# Minibinder variants against an ACB domain-containing protein

A phenylalanine set between two methionines is the most distinctive residue of the binding site on the target, a eukaryotic ACB domain-containing protein. The binder is a helical minibinder of 84 residues. All structures and binding effects described here are computed estimates, and confirming them would take experiments.

Target sequence: MTMADFEAAAAKAKTFTSLSNEQMLDLYKHYKQATVGDCNTDRPGMFDMKGRAKWDAWNSVKGMPQEEAKTKYIAVVNSL

Starting binder sequence: SREAIAIRAFIKIIEYMIRAVERGSPLDDRAVSEDLRILSEAMPGFPVSLEEVREIYRAGRRDPAVREKMLRALEKYRRELAAQ

The predicted pose of the binder on its target:
């Protein structure tokens, strides 16, 4: 997979308008793993409901190589 | 919407904790258990355990800063519910 393929998928993902929470988290976790790498922030507190869900999703893919994360991101985008 | 259901359940949990802290009354697990179940089913990616509720309640009894966080969270989620 190339950077152009990943960037094209990211641009396509911006057009989605009716994602479930699960679908949004699938996109988010792979995007963060592909662009930042392993989760490197503290888990948000109980009162940050959406931040906590996003953090848990990103942390769940800790250890996934950057290129694998790009491939999975593209696959999730294409499945939607 | 499932998000609105989850936010509504979470608001009820926070409201109960604030009242219990203000009155100094013991936390009744049964007062929050149904709303925890509703929250878990509506937003499975947002796990809040009964033990976390207990810990925050105890902290709120001891520390006014924690009680203030409860009040701010309540205000935030009421606004989010009103916006959808």
């Amino acid at each position: 997979m190339t950077m152009a393929d990943f960037e094209a998928a990211a641009a396509k993902a911006k057009t989605f308008t009716s994602l479930s929470n699960e679908q949004m988290l699938d996109l988010y976790k792979h995007y963060k793993q592909a662009t930042v790498g392993d989760c490197n922030t503290d888990r948000p507190g109980m009162f940050d409901m959406k931040g906590r869900a996003k953090w848990d999703a990103w942390n769940s893919v800790k250890g996934m190589p950057q290129e694998e994360a790009k491939t999975k991101y593209i696959a999730v985008v294409n499945s939607l | 919407s499932r998000e609105a259901i989850a936010i509504r359940a979470f608001i009820k949990i926070i409201e109960y904790m604030i009242r219990a802290v203000e009155r100094g009354s013991p936390l009744d697990d049964r007062a929050v258990s149904e709303d925890l179940r509703i929250l878990s089913e509506a937003m499975p990616g947002f796990p809040v355990s009964l033990e976390e509720v207990r810990e925050i309640y105890r902290a709120g009894r001891r520390d006014p800063a924690v009680r203030e966080k409860m009040l701010r969270a309540l205000e935030k989620y009421r606004r989010e519910l009103a916006a959808q």

In the starting model, that phenylalanine, target F47, lies in a loop and meets binder F10, I14, M17, I56, A73 and Y77. Target M46 and M49 extend the nonpolar patch, while target K50 and R52 form salt bridges with binder E3 and E52, respectively. Each mutant is made from, and compared with, the working design, meaning the best design so far.

## The loop between helices 2 and 3

G45A adds a methyl group to a binder loop glycine that grazes target A53 and D56. With this mutation, the binder is predicted to bind the target better. The alanine keeps both light contacts and just reaches target L25. It may cover a little more nonpolar surface or limit the loop's flexibility. G45A is carried forward.

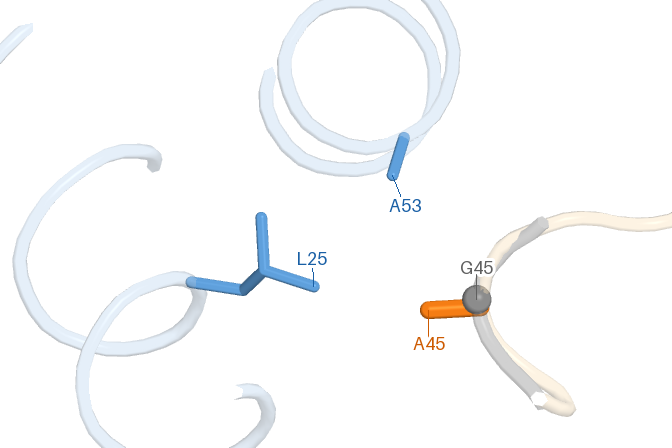
Binder G45A beside target L25 and A53, with the old residue in gray, the new one in orange and target residues in blue. These views use one predicted model apiece and draw its polar contacts as dashes; some don't hold up in repeat predictions, and the text doesn't count them.

## Helices 1 and 3

I14V shortens a side chain in binder helix 1 that rests against target F47. The substitution reduces predicted affinity. Valine only skims the ring, and binder M17 and M43 lose their contacts with target F47 and M49, respectively. The extra carbon of isoleucine probably keeps this part of the interface snug, and I14 stays.

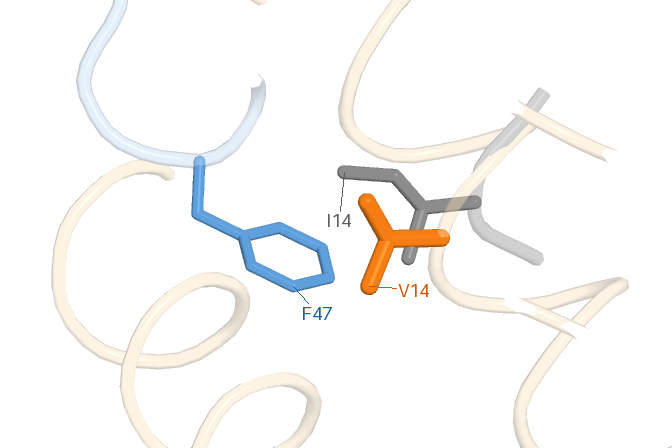
Binder I14V with target F47.

A20G removes the methyl group from a binder helix 1 residue that has no stable contact with the target. Computed binding strength seems about level with that of the working design. Glycine makes no lasting contact either, and any cost to the helix appears too small to matter. The mutation is not kept.

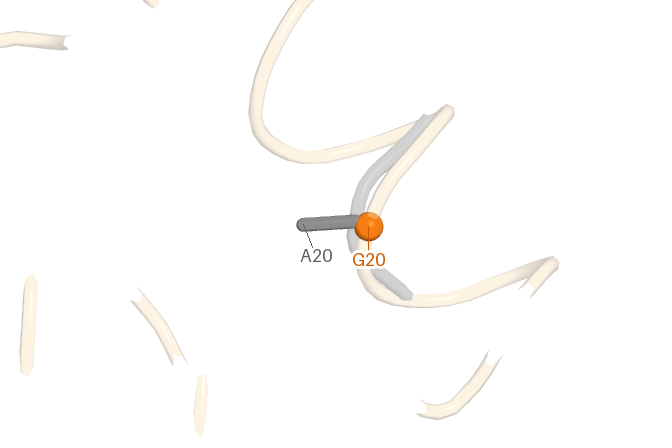
Binder A20G, with no target residue near enough to be drawn.

I56L moves the branch point of a side chain in binder helix 3 that lies against target M46 and F47. Owing to this mutation, the modelled complex weakens. Leucine still meets both residues, but binder M17 and M70 lose contact with target F47. Its different shape may unsettle the neighbors around the ring, and the working design keeps I56.

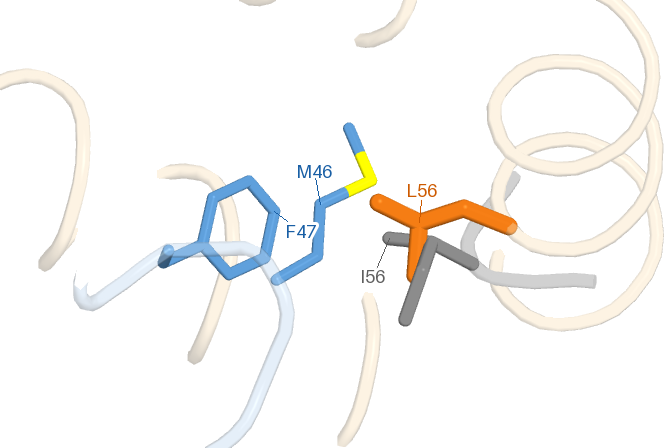
Binder I56L with target M46 and F47.

## Around target M49

F46V replaces a binder loop phenylalanine, in contact with target M49 and R52, with a smaller branched residue. If it is introduced, the predicted result is impaired binding. Valine touches target M49 and A53 but not R52, and binder V48 comes away from target M46. A large ring probably spans this surface better, and binder F46 is retained.

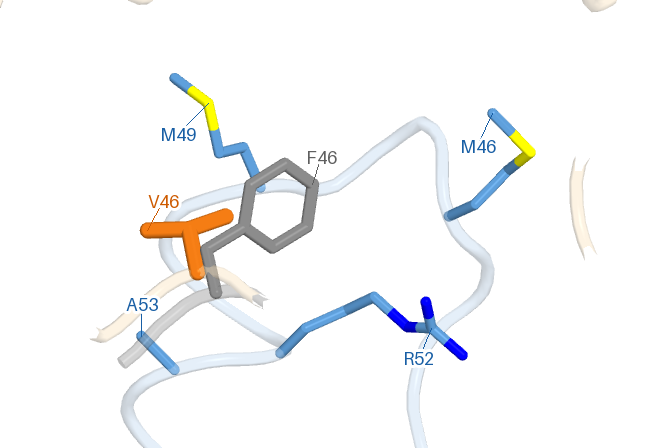
Binder F46V with target M46, M49, R52 and A53.

L39A trims a leucine in binder helix 2 that only brushes target M49. The mutant is expected to bind about as well as the working design. Alanine has no persistent target contact. Binder P47 gains backbone hydrogen bonds to target R43 and R52 and a contact with M49, while binder F10, M43 and F46 lose contact with target F47, M49 and R52, respectively. These gains and losses may cancel, and the mutation is not adopted.

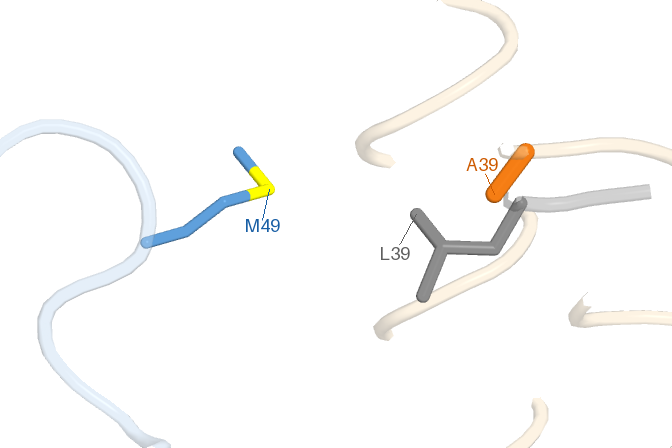
Binder L39A with target M49.

L39Y puts a large polar ring in place of the same leucine, at the fringe of target M49. With it installed, the design is predicted to be a far inferior binder. No reliable bound arrangement emerges, so new contacts cannot be assigned. Since alanine is tolerated, the likely difficulty is accommodating tyrosine's bulk or its hydroxyl. Binder L39 stays.

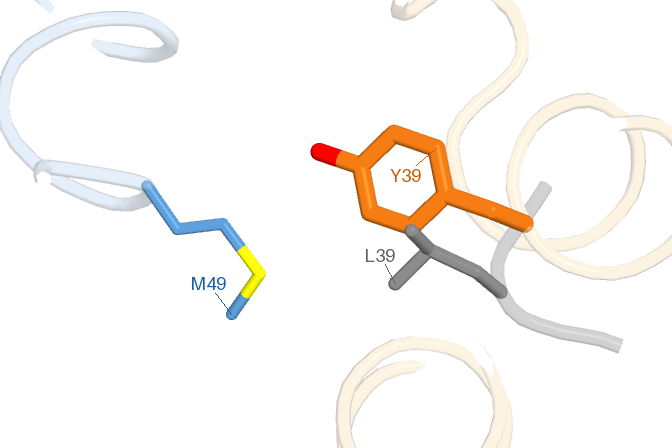
Binder L39Y with target M49.

## Polar side chains on helices 4, 3 and 2

Y77R replaces a tyrosine in binder helix 4 that lies against target F47 and M49 and hydrogen bonds to the backbone of both. The substitution sharply reduces predicted affinity, and the binder can no longer be placed on the target with confidence. Arginine can donate hydrogen bonds, but its flexible, charged side chain is probably a poor substitute for a rigid ring that both packs and positions a hydroxyl. Y77 is retained.

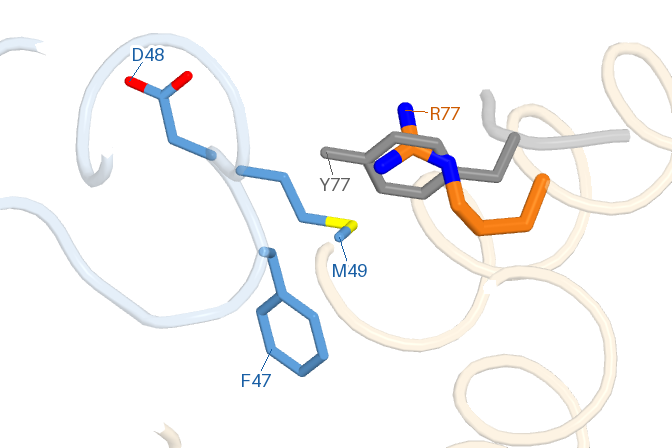
Binder Y77R with target F47, D48 and M49.

E52M removes the charge from a glutamate in binder helix 3 that forms salt bridges with target R43 and R52. Computed binding strength seems lower than for the working design. The bound arrangement is too uncertain to show what methionine touches. Loss of the negative partner for the arginines is a plausible cause, and binder E52 stays.

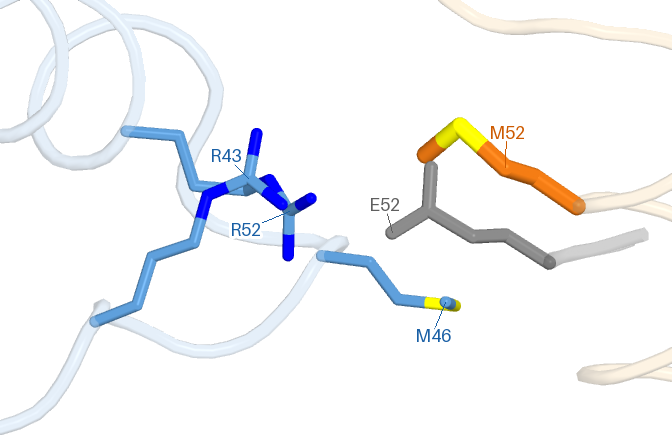
Binder E52M with target R43, M46 and R52.

D35N converts an aspartate in binder helix 2, with no stable target contact, to its neutral amide. As a result, the modelled complex strengthens. Asparagine also has no lasting contact, and binder E52 loses its salt bridge to target R43, so the contacts do not explain the gain. An indirect effect of charge is possible. The working design becomes G45A+D35N.

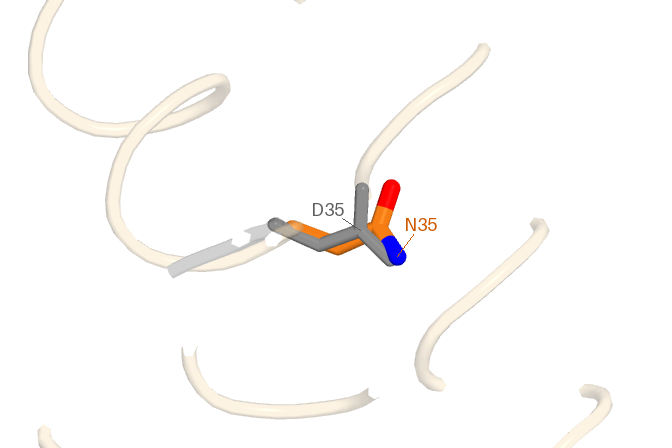
Binder D35N, with no target residue near enough to be drawn.

## The rim of the nonpolar patch

P47V replaces a binder loop proline that lightly touches target R43, R52 and D56. If it is introduced, the computed verdict is an improvement in binding. The new residue forms a backbone hydrogen bond to target R52. Removing the proline ring may let the main chain settle into a better position for that bond. The working design becomes G45A+D35N+P47V.

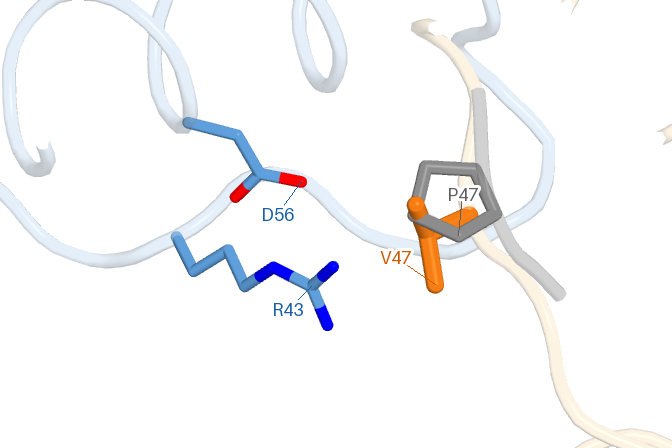
Binder P47V with target R43 and D56.

M70F places an aromatic ring in binder helix 4, where methionine leans on target F47. With this change, the binder is predicted to bind about equally well. Phenylalanine contacts the same target ring, which suggests that either nonpolar side chain serves and that an aromatic pairing adds little. The working design keeps M70.

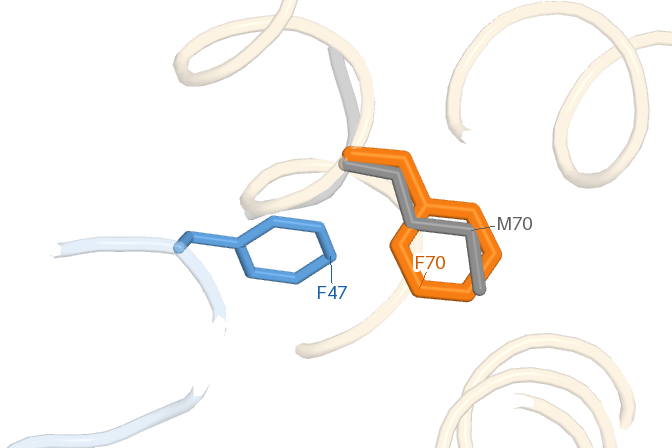
Binder M70F with target F47.

L39Y is now made in the working design that includes D35N and P47V, where the leucine still just reaches target M49. With tyrosine installed, the design is expected to be a much poorer binder. The ring settles against target M49, while binder M43 loses its contact with that residue. Tyrosine may be crowding out its neighbor, which would also fit the earlier L39Y result. The mutation is dropped.

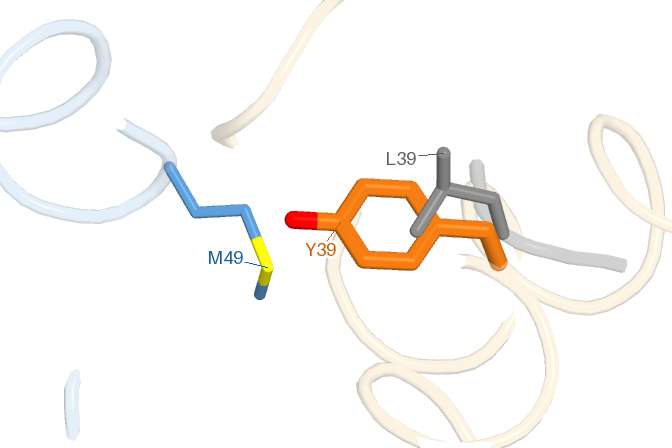
Binder L39Y in the G45A+D35N+P47V background, with target M49.

K76R exchanges one positive side chain for another in binder helix 4, where lysine grazes target F47 and D48. The substitution is roughly neutral for predicted affinity. Arginine forms a salt bridge with target D48, but the cost of ordering the side chain and displacing water may offset the attraction. K76 stays.

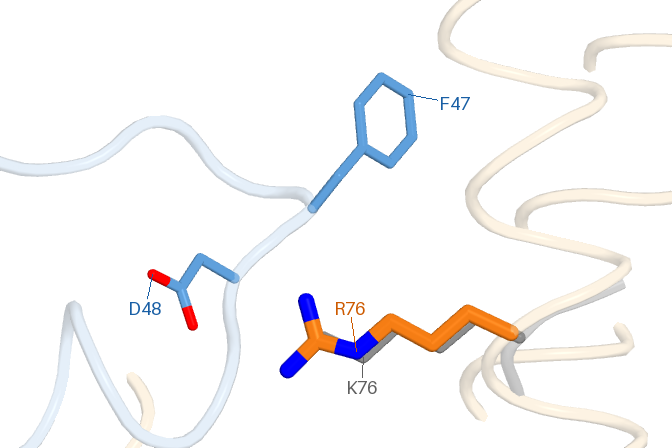
Binder K76R with target F47 and D48.

## Aromatic contacts with the target methionines

F46Y adds a hydroxyl to the binder loop ring, which now contacts target M46, M49 and R52. Computed binding strength seems on a par with that of the working design. Tyrosine keeps these contacts and hydrogen bonds to the backbone of target M46, while binder M17 loses touch with target F47. The shared ring probably does most of the work, and the mutation is not kept.

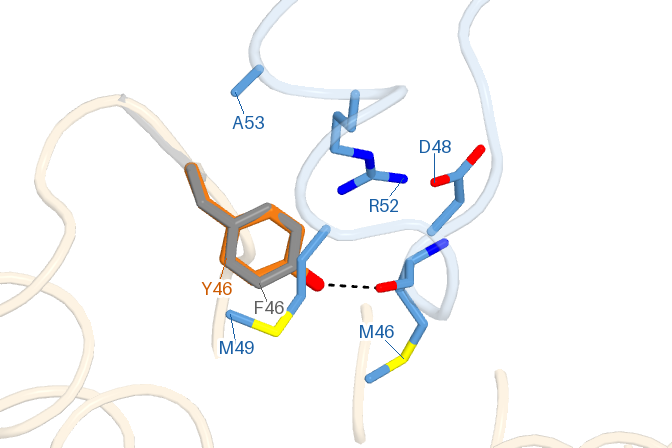
Binder F46Y with target M46, D48, M49, R52 and A53.

F10Y adds a hydroxyl to the ring in binder helix 1 that sits against target M46, F47 and M49. Owing to this mutation, the modelled complex weakens greatly. Tyrosine preserves the packing and gains a hydrogen bond to the backbone of target M46, so the contacts alone do not account for the loss. Enclosing a polar group in this nonpolar cluster may cost more than the bond returns. F10 is retained.

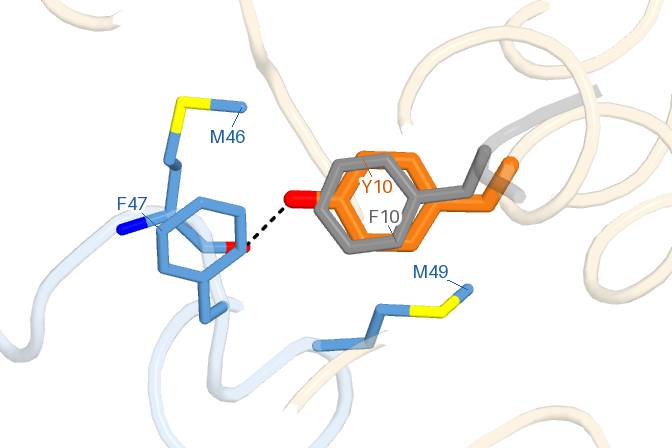
Binder F10Y with target M46, F47 and M49.

F46G removes the binder loop side chain that covers target M46, M49 and R52. If it is introduced, the prediction is a severe impairment of binding. Glycine forms a backbone hydrogen bond to target D56, binder V47 forms one to target R43, and binder A45 closes on target A53, while binder K69 loses contact with target F47. The new contacts apparently cannot replace the ring, and glycine may also loosen the loop. Binder F46 stays.

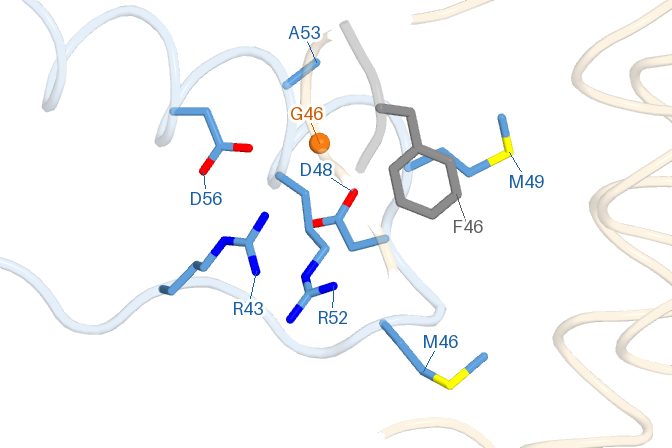
Binder F46G with target R43, M46, D48, M49, R52, A53 and D56.

F10V substitutes a small branched side chain for the binder helix 1 ring that bridges target M46, F47 and M49. The mutant is predicted to bind the target worse. Of these residues, valine reaches only M49. Binder M43 gains a contact with target K50, and binder K76 hydrogen bonds to the backbone of target F47, but these probably fall short of the packing lost. The working design is unchanged.

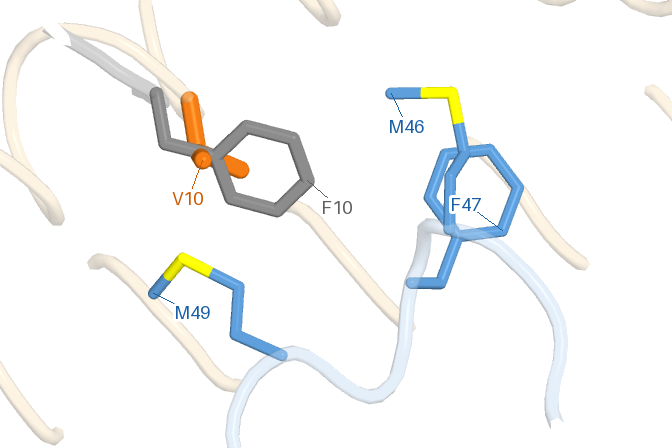
Binder F10V with target M46, F47 and M49.

## The interface as a whole

The best design overall is G45A+D35N+P47V. It is predicted to bind far better than the starting design, and its interface is modelled with confidence.

Final binder sequence: SREAIAIRAFIKIIEYMIRAVERGSPLDDRAVSENLRILSEAMPAFVVSLEEVREIYRAGRRDPAVREKMLRALEKYRRELAAQ

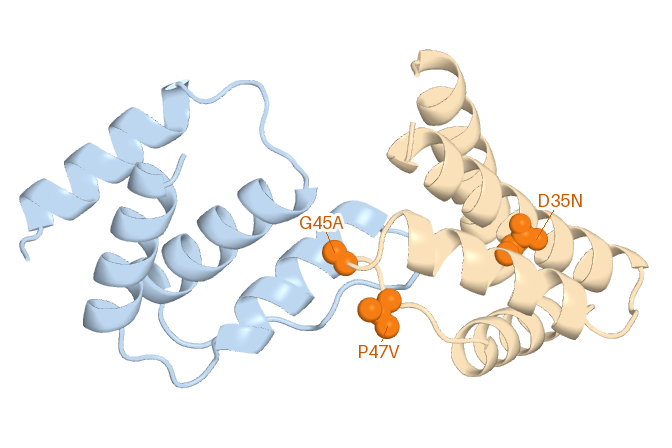
The whole final complex, with the target in pale blue, the binder in pale orange and the side chains of G45A+D35N+P47V as orange spheres.

The predictions favor a closely fitted nonpolar surface around target M46, F47 and M49. On the binder, position 10 does best with phenylalanine, position 46 with phenylalanine or tyrosine, and positions 14 and 56 with isoleucine. Binder M17, M43, V48, V53, K69, M70 and A73 complete this surface, although of these only position 70 is varied, and it also accepts phenylalanine.

The favored polar features are tyrosine at binder position 77, which combines packing with hydrogen bonds to the target backbone, and glutamate at position 52, opposite target R52. In the binder loop, the predictions prefer alanine to glycine at 45 and valine to proline at 47. Away from the target, they prefer asparagine to aspartate at 35, for reasons that remain unclear.

The changes to avoid, by these predictions, are smaller side chains at binder positions 10, 14 and 46, tyrosine at 10 or 39, leucine at 56, methionine at 52 and arginine at 77. An added hydrogen bond or salt bridge does not by itself raise predicted affinity, so the models favor preserving the fit around target F47 and its flanking methionines first.